# An antibody Fv against a bacterial Trm112 family protein

The surface this Fv comes to cover on its target, a bacterial Trm112 family protein, is a mix of helix and loop. A helix near the N-terminus leads into a loop that starts hydrophobic and turns polar, and a largely nonpolar stretch from nearer the C-terminus lies alongside.

Target sequence: MSGLNPELLEILVCPDTRRSLKLADASLVERVNQFIRSGKVTNRGGQKVTEPVDGGLTPEGSGPQLFYPIREEIPVLLVEEGISLESLKD

Starting Fv: VH: EVKLVESGGGLVQPGGSLKLSCAASGINFKDDWMSWVRQTPEKRLEWVAYISRGSGTAYYPDTVKGRFTISRDNAKNSLYLQMSSLRSEDTAMYYCARGKVSEILVGFMDVWGAGTTVTVSS VL: DIQMTQSPSSLSASLGGKVTITCKASQDVKSRLAWYQHKPGKGPRLLIQYAKFLQPDIPSRFTGSGSGRDYSFSISNLEPEDIAIYYCLQDGETLTFGGGTQLEIK

This is the structural model for those sequences.
Amino acid sequence: MSGLNPELLEILVCPDTRRSLKLADASLVERVNQFIRSGKVTNRGGQKVTEPVDGGLTPEGSGPQLFYPIREEIPVLLVEEGISLESLKD
Amino acid sequence: EVKLVESGGGLVQPGGSLKLSCAASGINFKDDWMSWVRQTPEKRLEWVAYISRGSGTAYYPDTVKGRFTISRDNAKNSLYLQMSSLRSEDTAMYYCARGKVSEILVGFMDVWGAGTTVTVSS
Amino acid sequence: DIQMTQSPSSLSASLGGKVTITCKASQDVKSRLAWYQHKPGKGPRLLIQYAKFLQPDIPSRFTGSGSGRDYSFSISNLEPEDIAIYYCLQDGETLTFGGGTQLEIK
Repeated sequence: MSGLNPELLEILVCPDTRRSLKLADASLVERVNQFIRSGKVTNRGGQKVTEPVDGGLTPEGSGPQLFYPIREEIPVLLVEEGISLESLKD
Repeated sequence: EVKLVESGGGLVQPGGSLKLSCAASGINFKDDWMSWVRQTPEKRLEWVAYISRGSGTAYYPDTVKGRFTISRDNAKNSLYLQMSSLRSEDTAMYYCARGKVSEILVGFMDVWGAGTTVTVSS
Repeated sequence: DIQMTQSPSSLSASLGGKVTITCKASQDVKSRLAWYQHKPGKGPRLLIQYAKFLQPDIPSRFTGSGSGRDYSFSISNLEPEDIAIYYCLQDGETLTFGGGTQLEIK
């Protein structure tokens, strides 16, 4: 993701579980954006997500499947902005 | 101007219970993660619980899981540690600590209280 | 669980001198490592986070370095107020402190 310093990315953790984060791959980002464009995404803060994301961060390892948006090269690592990937099922 | 003040320590018998409190001032308490850390008589520091920002999800090491409960009351800017089934190895100075959470980083514990002593002895 | 091995357990050094303390993790901690100073009657004080970044108001004579599993902390130009116990901390899903280093100044 352009603009993210690799050293910064290394130290990023989930604000809830503290699991290390990694960049979401392009296929996951596109899948999330398909749900956003369909109006089917509500974040953990209860807000509908209406704007596509430029990328995302996901926790490594096992545990809750969460997606934190990156917009304009800036990650938003707030619990309420997280998207439950488990909630994105047809 | 940020300040954390622990209270509630004391002498208890093995198997007993004690509730620690931590009053916070000078911070936006609900926005930060909070923790309890103890220093043993051998001068080792041990994490005993942390709770994430907001409504908070609580986390514990195996050594205290099931016996200790961390909780927060954001309206009162207060953090709690309910301890039960206490053992002699729980004897320590207990510290309350805050870690700052920004939009990008979860910071380390940067504000600490002066501690409250818990002694578990027959 | 991640173990942190801190060395040495105690140090004695002269005013104006330099000391180095190390911490080795049982696995890669991705520079999520901090250094704390602890004096009697007070809570620990955060000196350095993310291996090398000094906190505000901490003098530049305190330094940190390292990556992966191997981290170092140094104090140069030692002053009497540096007498304390120093600890490293890794944070992640669990938090693990090093065993501590008691610094004395002779």

Binder residues carry H: or L: for the heavy or light chain and are numbered sequentially along each chain, not by an antibody scheme; target residues have no prefix. The structures and effects on binding all come from a structure prediction model, so they are presumably sensible estimates, but none is a measurement. Each candidate is built on the best design so far, the incumbent, and compared with it.

## The CDR-H3 loop

The first candidate, H:G99Y, is predicted to impair binding. Neither it nor the starting design settles into a reliable position on the target, so contacts cannot explain the result.

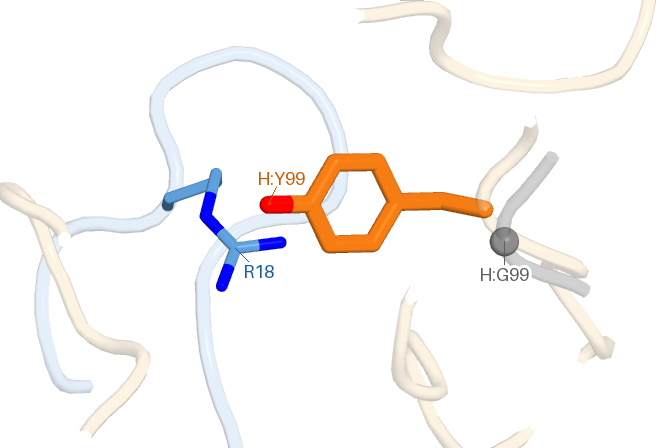
H:G99Y near target R18, with the old side chain in gray, the new one in orange and target residues in blue. Here and below, any dashes link polar atoms that lie close in one sampled model; the description keeps to bonds found in a majority of the models.

With H:I104V, computed binding stays about level. The side chain is one carbon smaller and the docking is still uncertain, so the starting design remains the incumbent.

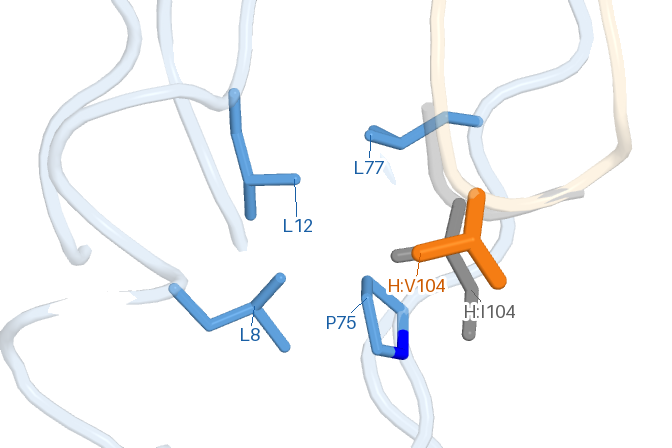
H:I104V with target L8, L12, P75 and L77.

## Around target D16 and R18, and the nonpolar surface nearby

H:Y59L, in CDR-H2, is computed to be favorable and is carried forward. The Fv now adopts a definite pose, with the leucine resting against R18. A leucine plausibly suits the aliphatic stem of that arginine, though there is no trustworthy earlier pose for comparison.

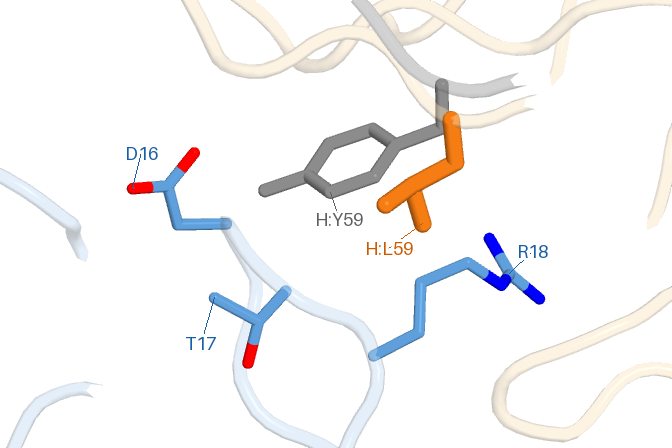
H:Y59L beside target D16, T17 and R18.

The candidate pairing H:E103R with L:E93D is expected to be a stronger binder and becomes the incumbent. In CDR-H3, H:R103 keeps the main-chain hydrogen bond that the glutamate makes with the L77 backbone and adds packing against V76 and L78. In CDR-L3, the shorter acid shifts its contact from R19 to R18, while the L:D91 backbone loses its hydrogen bond to R18. Either substitution, or both, could account for the gain.

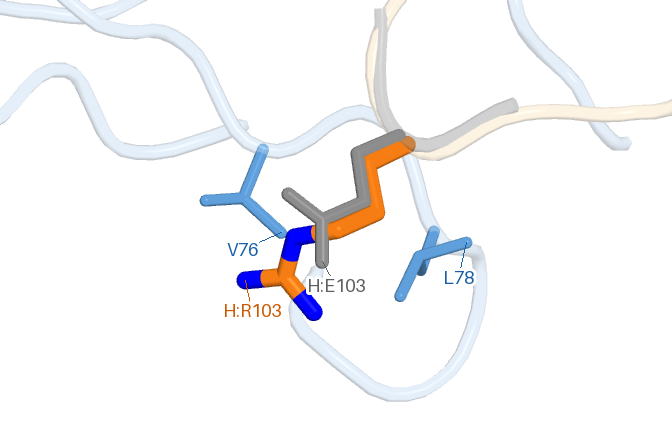
H:E103R alongside target V76 and L78.

Computed binding goes down with H:T57S. Serine preserves the hydrogen bond to D16 but gives up the threonine's packing against it, and a new contact between L:D93 and R19 does not compensate. The methyl group probably helps seat the hydroxyl against the aspartate.

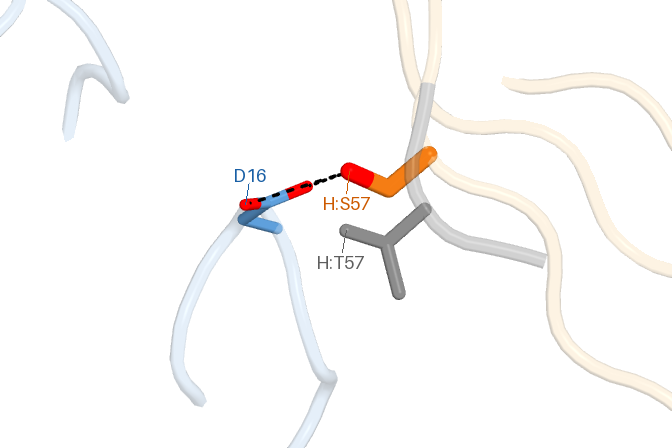
H:T57S next to target D16.

Next door, H:G56S makes little predicted difference. Glycine has no persistent contact, whereas serine hydrogen-bonds to D16. The new bond may only repay the cost of displacing water, and the glycine stays.

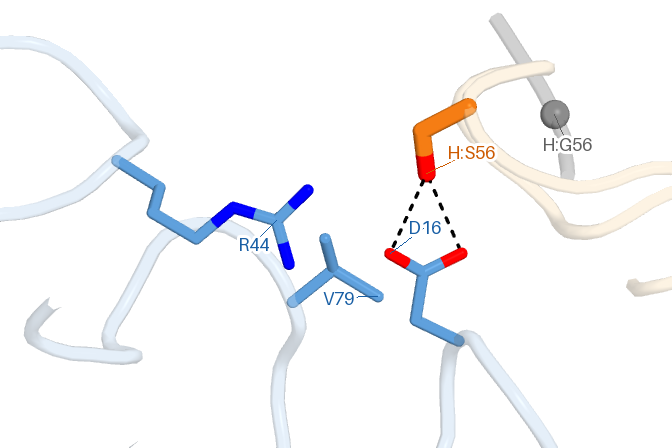
H:G56S with target D16, R44 and V79.

H:S52V is predicted to impair binding severely. The serine both touches D16 and hydrogen-bonds to it; valine lies against D16 and R18 but has no hydroxyl. H:T57 also loses its bond to D16, and H:Y50 trades its bonds to the P15 and D16 backbone for bonding to R18. New packing of H:R53 on V79 and H:V101 on P15 does not rescue the candidate, which suggests that the serine organizes a wider polar network.

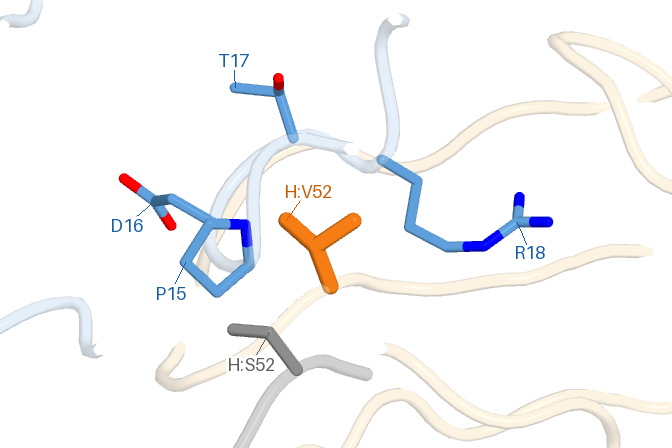
H:S52V facing target P15, D16, T17 and R18.

Back in CDR-H3, H:I104M is computed to be roughly neutral and is not kept. Isoleucine leans on L8, while methionine reaches I74 and P75 instead, apparently an even exchange of hydrophobic contacts.

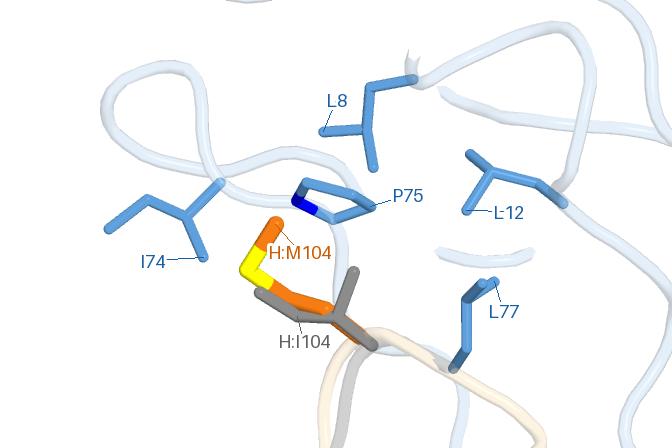
H:I104M among target L8, L12, I74, P75 and L77.

Combining H:T57S with the reversion H:L59Y sends computed binding sharply down. The tyrosine leaves the leucine's contact with R18 to pack against D16 and hydrogen-bond to its side chain and backbone. H:S57 again keeps only its hydrogen bond, H:S52 lets go of D16, and H:Y50 loses the P15 backbone. The drop exceeds that for H:T57S alone, so the tyrosine probably adds harm by unsettling its neighbors.

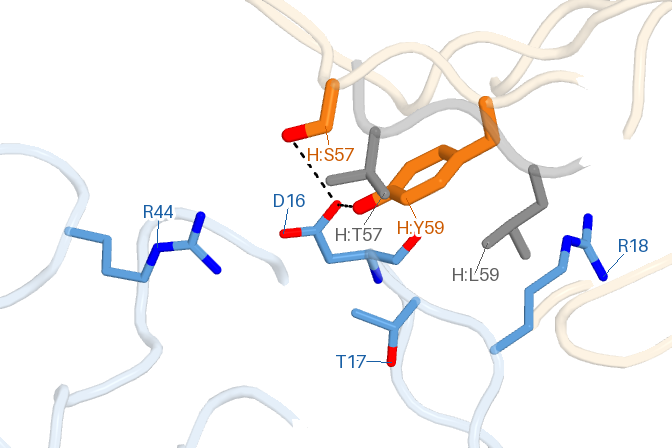
H:L59Y and H:T57S with target D16, T17, R18 and R44.

The H:L59T candidate is expected to be a much weaker binder. Threonine makes no lasting contact with R18 or any other target residue, and H:Y50 loses its bond to the P15 backbone, although the L:D91 backbone regains R18. This position seems to need leucine's nonpolar reach.

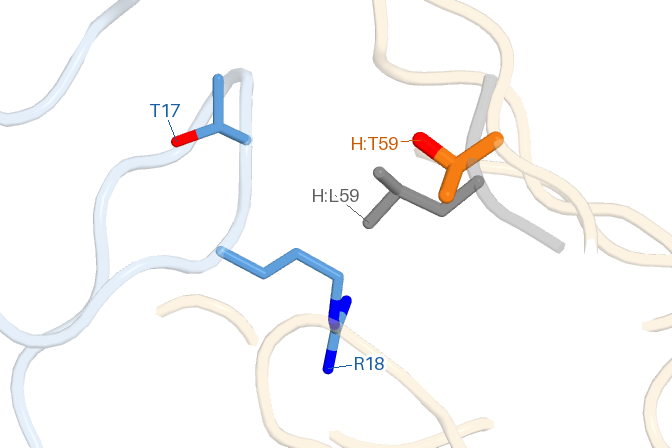
H:L59T near target T17 and R18.

Together, H:G99Y and L:D93V are computed to be highly unfavorable. In the incumbent, H:G99 has no regular target contact and L:D93 lies against R18; after the substitutions, the Fv cannot be placed reliably. Removing an acid beside an arginine could hurt, but this pair does not isolate that effect.

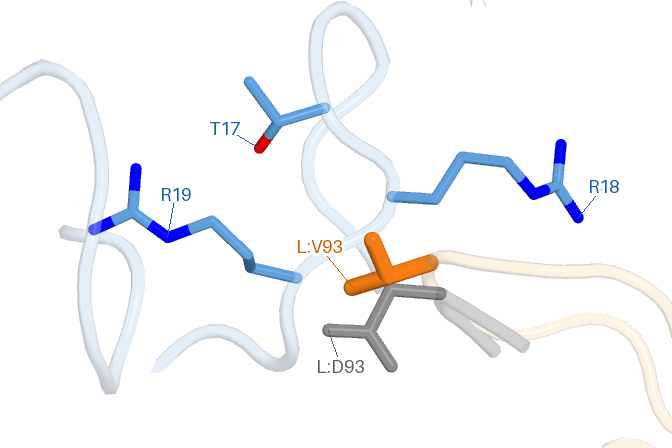
L:D93V beside target T17, R18 and R19.

## The hydrophobic patch and the N-terminal helix

H:I104W with H:V106L is predicted to impair binding greatly. Tryptophan keeps the L8 contact and adds I74 and P75, while leucine keeps V13 and P15 and adds R18. The contacts alone do not explain the loss. The combined bulk may strain the fit of CDR-H3, but neither substitution can be singled out.

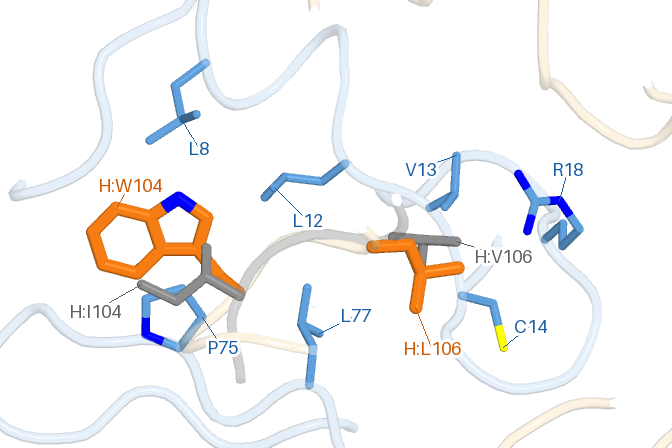
H:I104W and H:V106L with target L8, L12, V13, C14, R18, P75 and L77.

Computed binding hardly moves with L:D28K in CDR-L1. The aspartate sits near the similarly charged E10, and lysine removes that pairing without finding a stable partner. The repulsion is presumably mild, perhaps screened by solvent, and the incumbent stands.

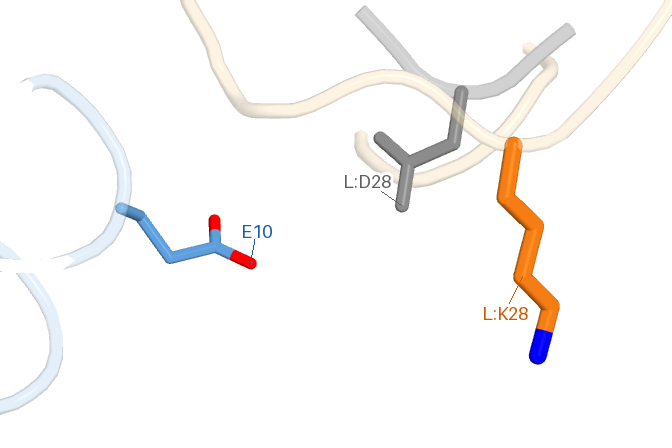
L:D28K near target E10.

## CDR-H2 and its neighboring loops

The H:R53H candidate is expected to bind about as well as the incumbent and is not adopted. Arginine's salt bridge to E80 gives way to packing against L78 and V79 and a hydrogen bond to the V79 backbone. The gains and the loss appear to cancel.

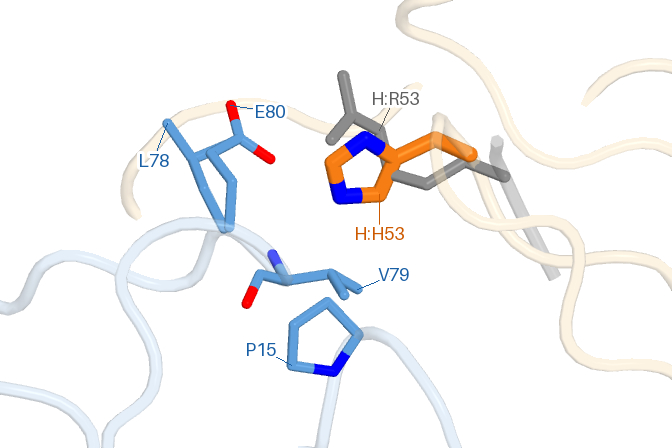
H:R53H with target P15, L78, V79 and E80.

When H:S52G and H:L59Q are made together, computed binding falls steeply. No dependable pose remains to inspect. The pair removes both the hydroxyl that bonds to D16 and the leucine that rests on R18, and either loss could matter.

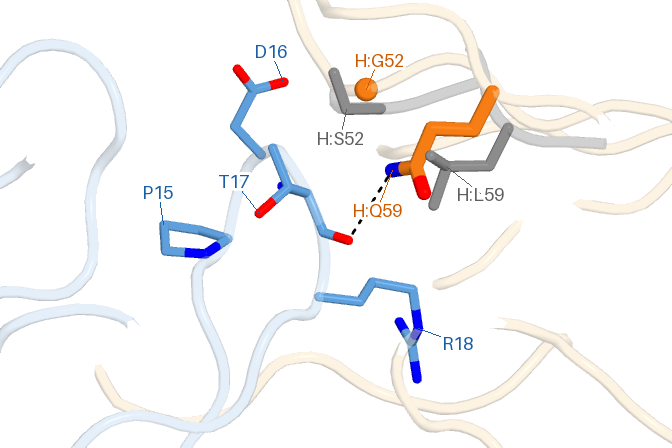
H:L59Q and H:S52G by target P15, D16, T17 and R18.

H:R53Y is predicted to improve binding and joins the incumbent. The salt bridge goes, but tyrosine still engages E80 through a hydrogen bond, while packing against V79 and bonding to its backbone. Arginine holds E80 and histidine holds V79, so tyrosine's advantage may be that it reaches both.

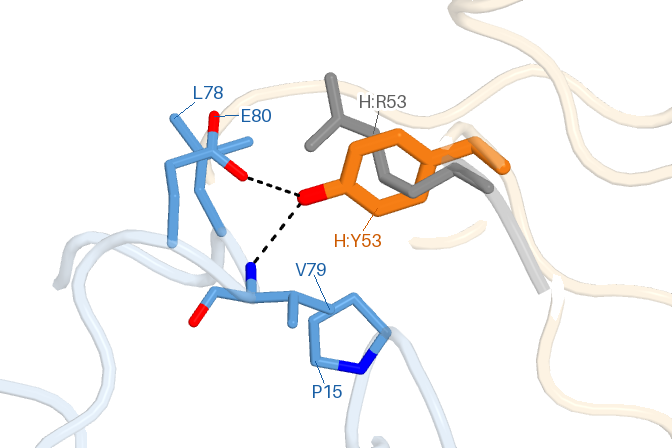
H:R53Y with target P15, L78, V79 and E80.

On this incumbent, H:G99Y alone is computed to be strongly unfavorable. Although the glycine has no consistent target contact, replacing it leaves the docking undefined. Every candidate carrying this tyrosine fares worse, which suggests that the base of CDR-H3 lacks room for the ring or depends on glycine's backbone freedom.

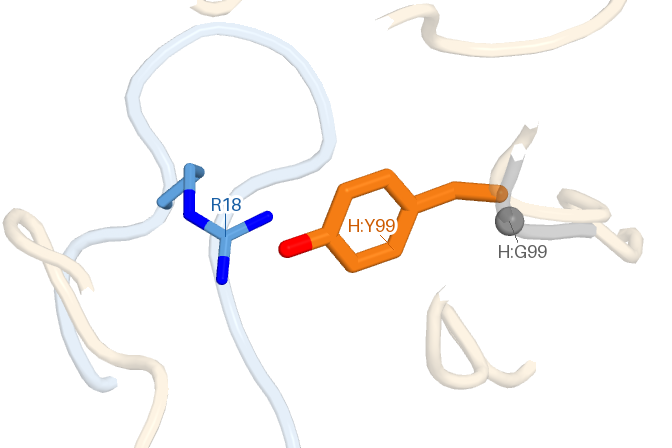
H:G99Y in the vicinity of target R18.

A candidate carrying H:W33S and H:L59Y is expected to be a far weaker binder. The CDR-H1 tryptophan only grazes R18 and the leucine packs against it; without them, no reliable pose emerges. The tryptophan may brace the surrounding loops, but tyrosine at H:59 is already disfavored, so the blame cannot be divided.

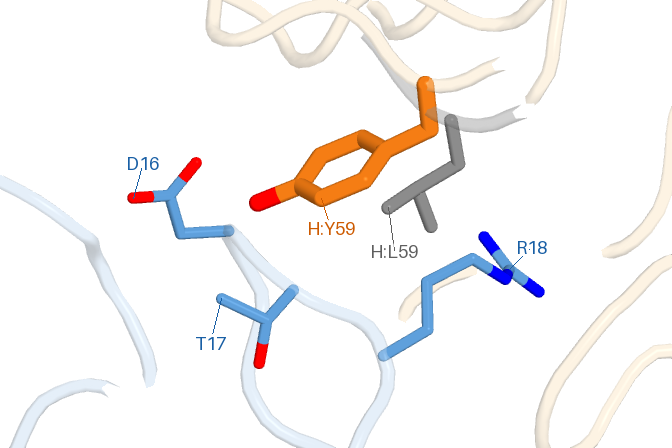
H:L59Y beside target D16, T17 and R18.

## The whole interface

The best design overall carries H:R53Y, H:Y59L, H:E103R and L:E93D. It is expected to be a much stronger binder than the start, though its modelled interface is only moderately certain.

Final Fv: VH: EVKLVESGGGLVQPGGSLKLSCAASGINFKDDWMSWVRQTPEKRLEWVAYISYGSGTALYPDTVKGRFTISRDNAKNSLYLQMSSLRSEDTAMYYCARGKVSRILVGFMDVWGAGTTVTVSS VL: DIQMTQSPSSLSASLGGKVTITCKASQDVKSRLAWYQHKPGKGPRLLIQYAKFLQPDIPSRFTGSGSGRDYSFSISNLEPEDIAIYYCLQDGDTLTFGGGTQLEIK

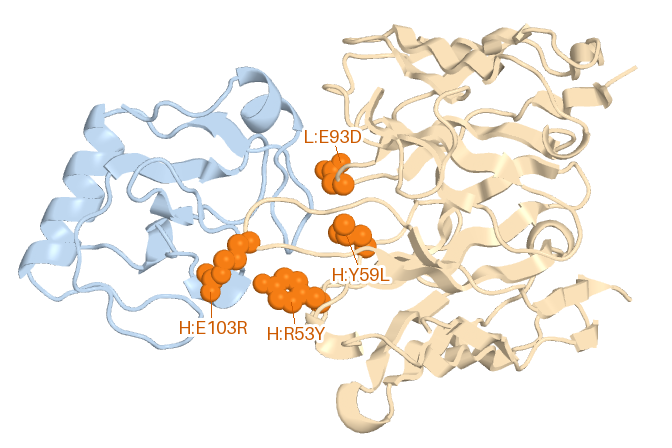
The final complex, with the target in pale blue, the binder in pale orange and side chains that differ from the start as orange spheres.

The predictions favor a precise grip on the target loop from P15 to R18. H:Y50 bonds to its backbone, the small hydroxyl side chains of H:S52 and H:T57 meet D16, and the aliphatic H:L59 rests on R18. CDR-L3 also engages R18, through a salt bridge from L:D91, the backbone of L:G92 and packing by L:D93. At V79 and E80, the preferred partner is an aromatic ring with a polar tip, H:Y53.

On the nonpolar surface, the favored design pairs the H:R103 backbone with that of L77 and lays the medium-sized aliphatic H:I104, H:L105 and H:V106 across L8, I11, V13 and P15, with methionine tolerated at H:104. H:R103 and L:D93 are supported only as a pair. L:K30 meets E10 and E60, and L:R32 and L:Y50 cover I11, though no candidate tests these positions.

The predictions argue against tyrosine at H:99, enlarging H:104 and H:106 together, and disturbing the serine, threonine and leucine at H:52, H:57 and H:59. Added contacts alone do not ensure better computed binding, especially when they come at the expense of the hydrogen bonds around D16.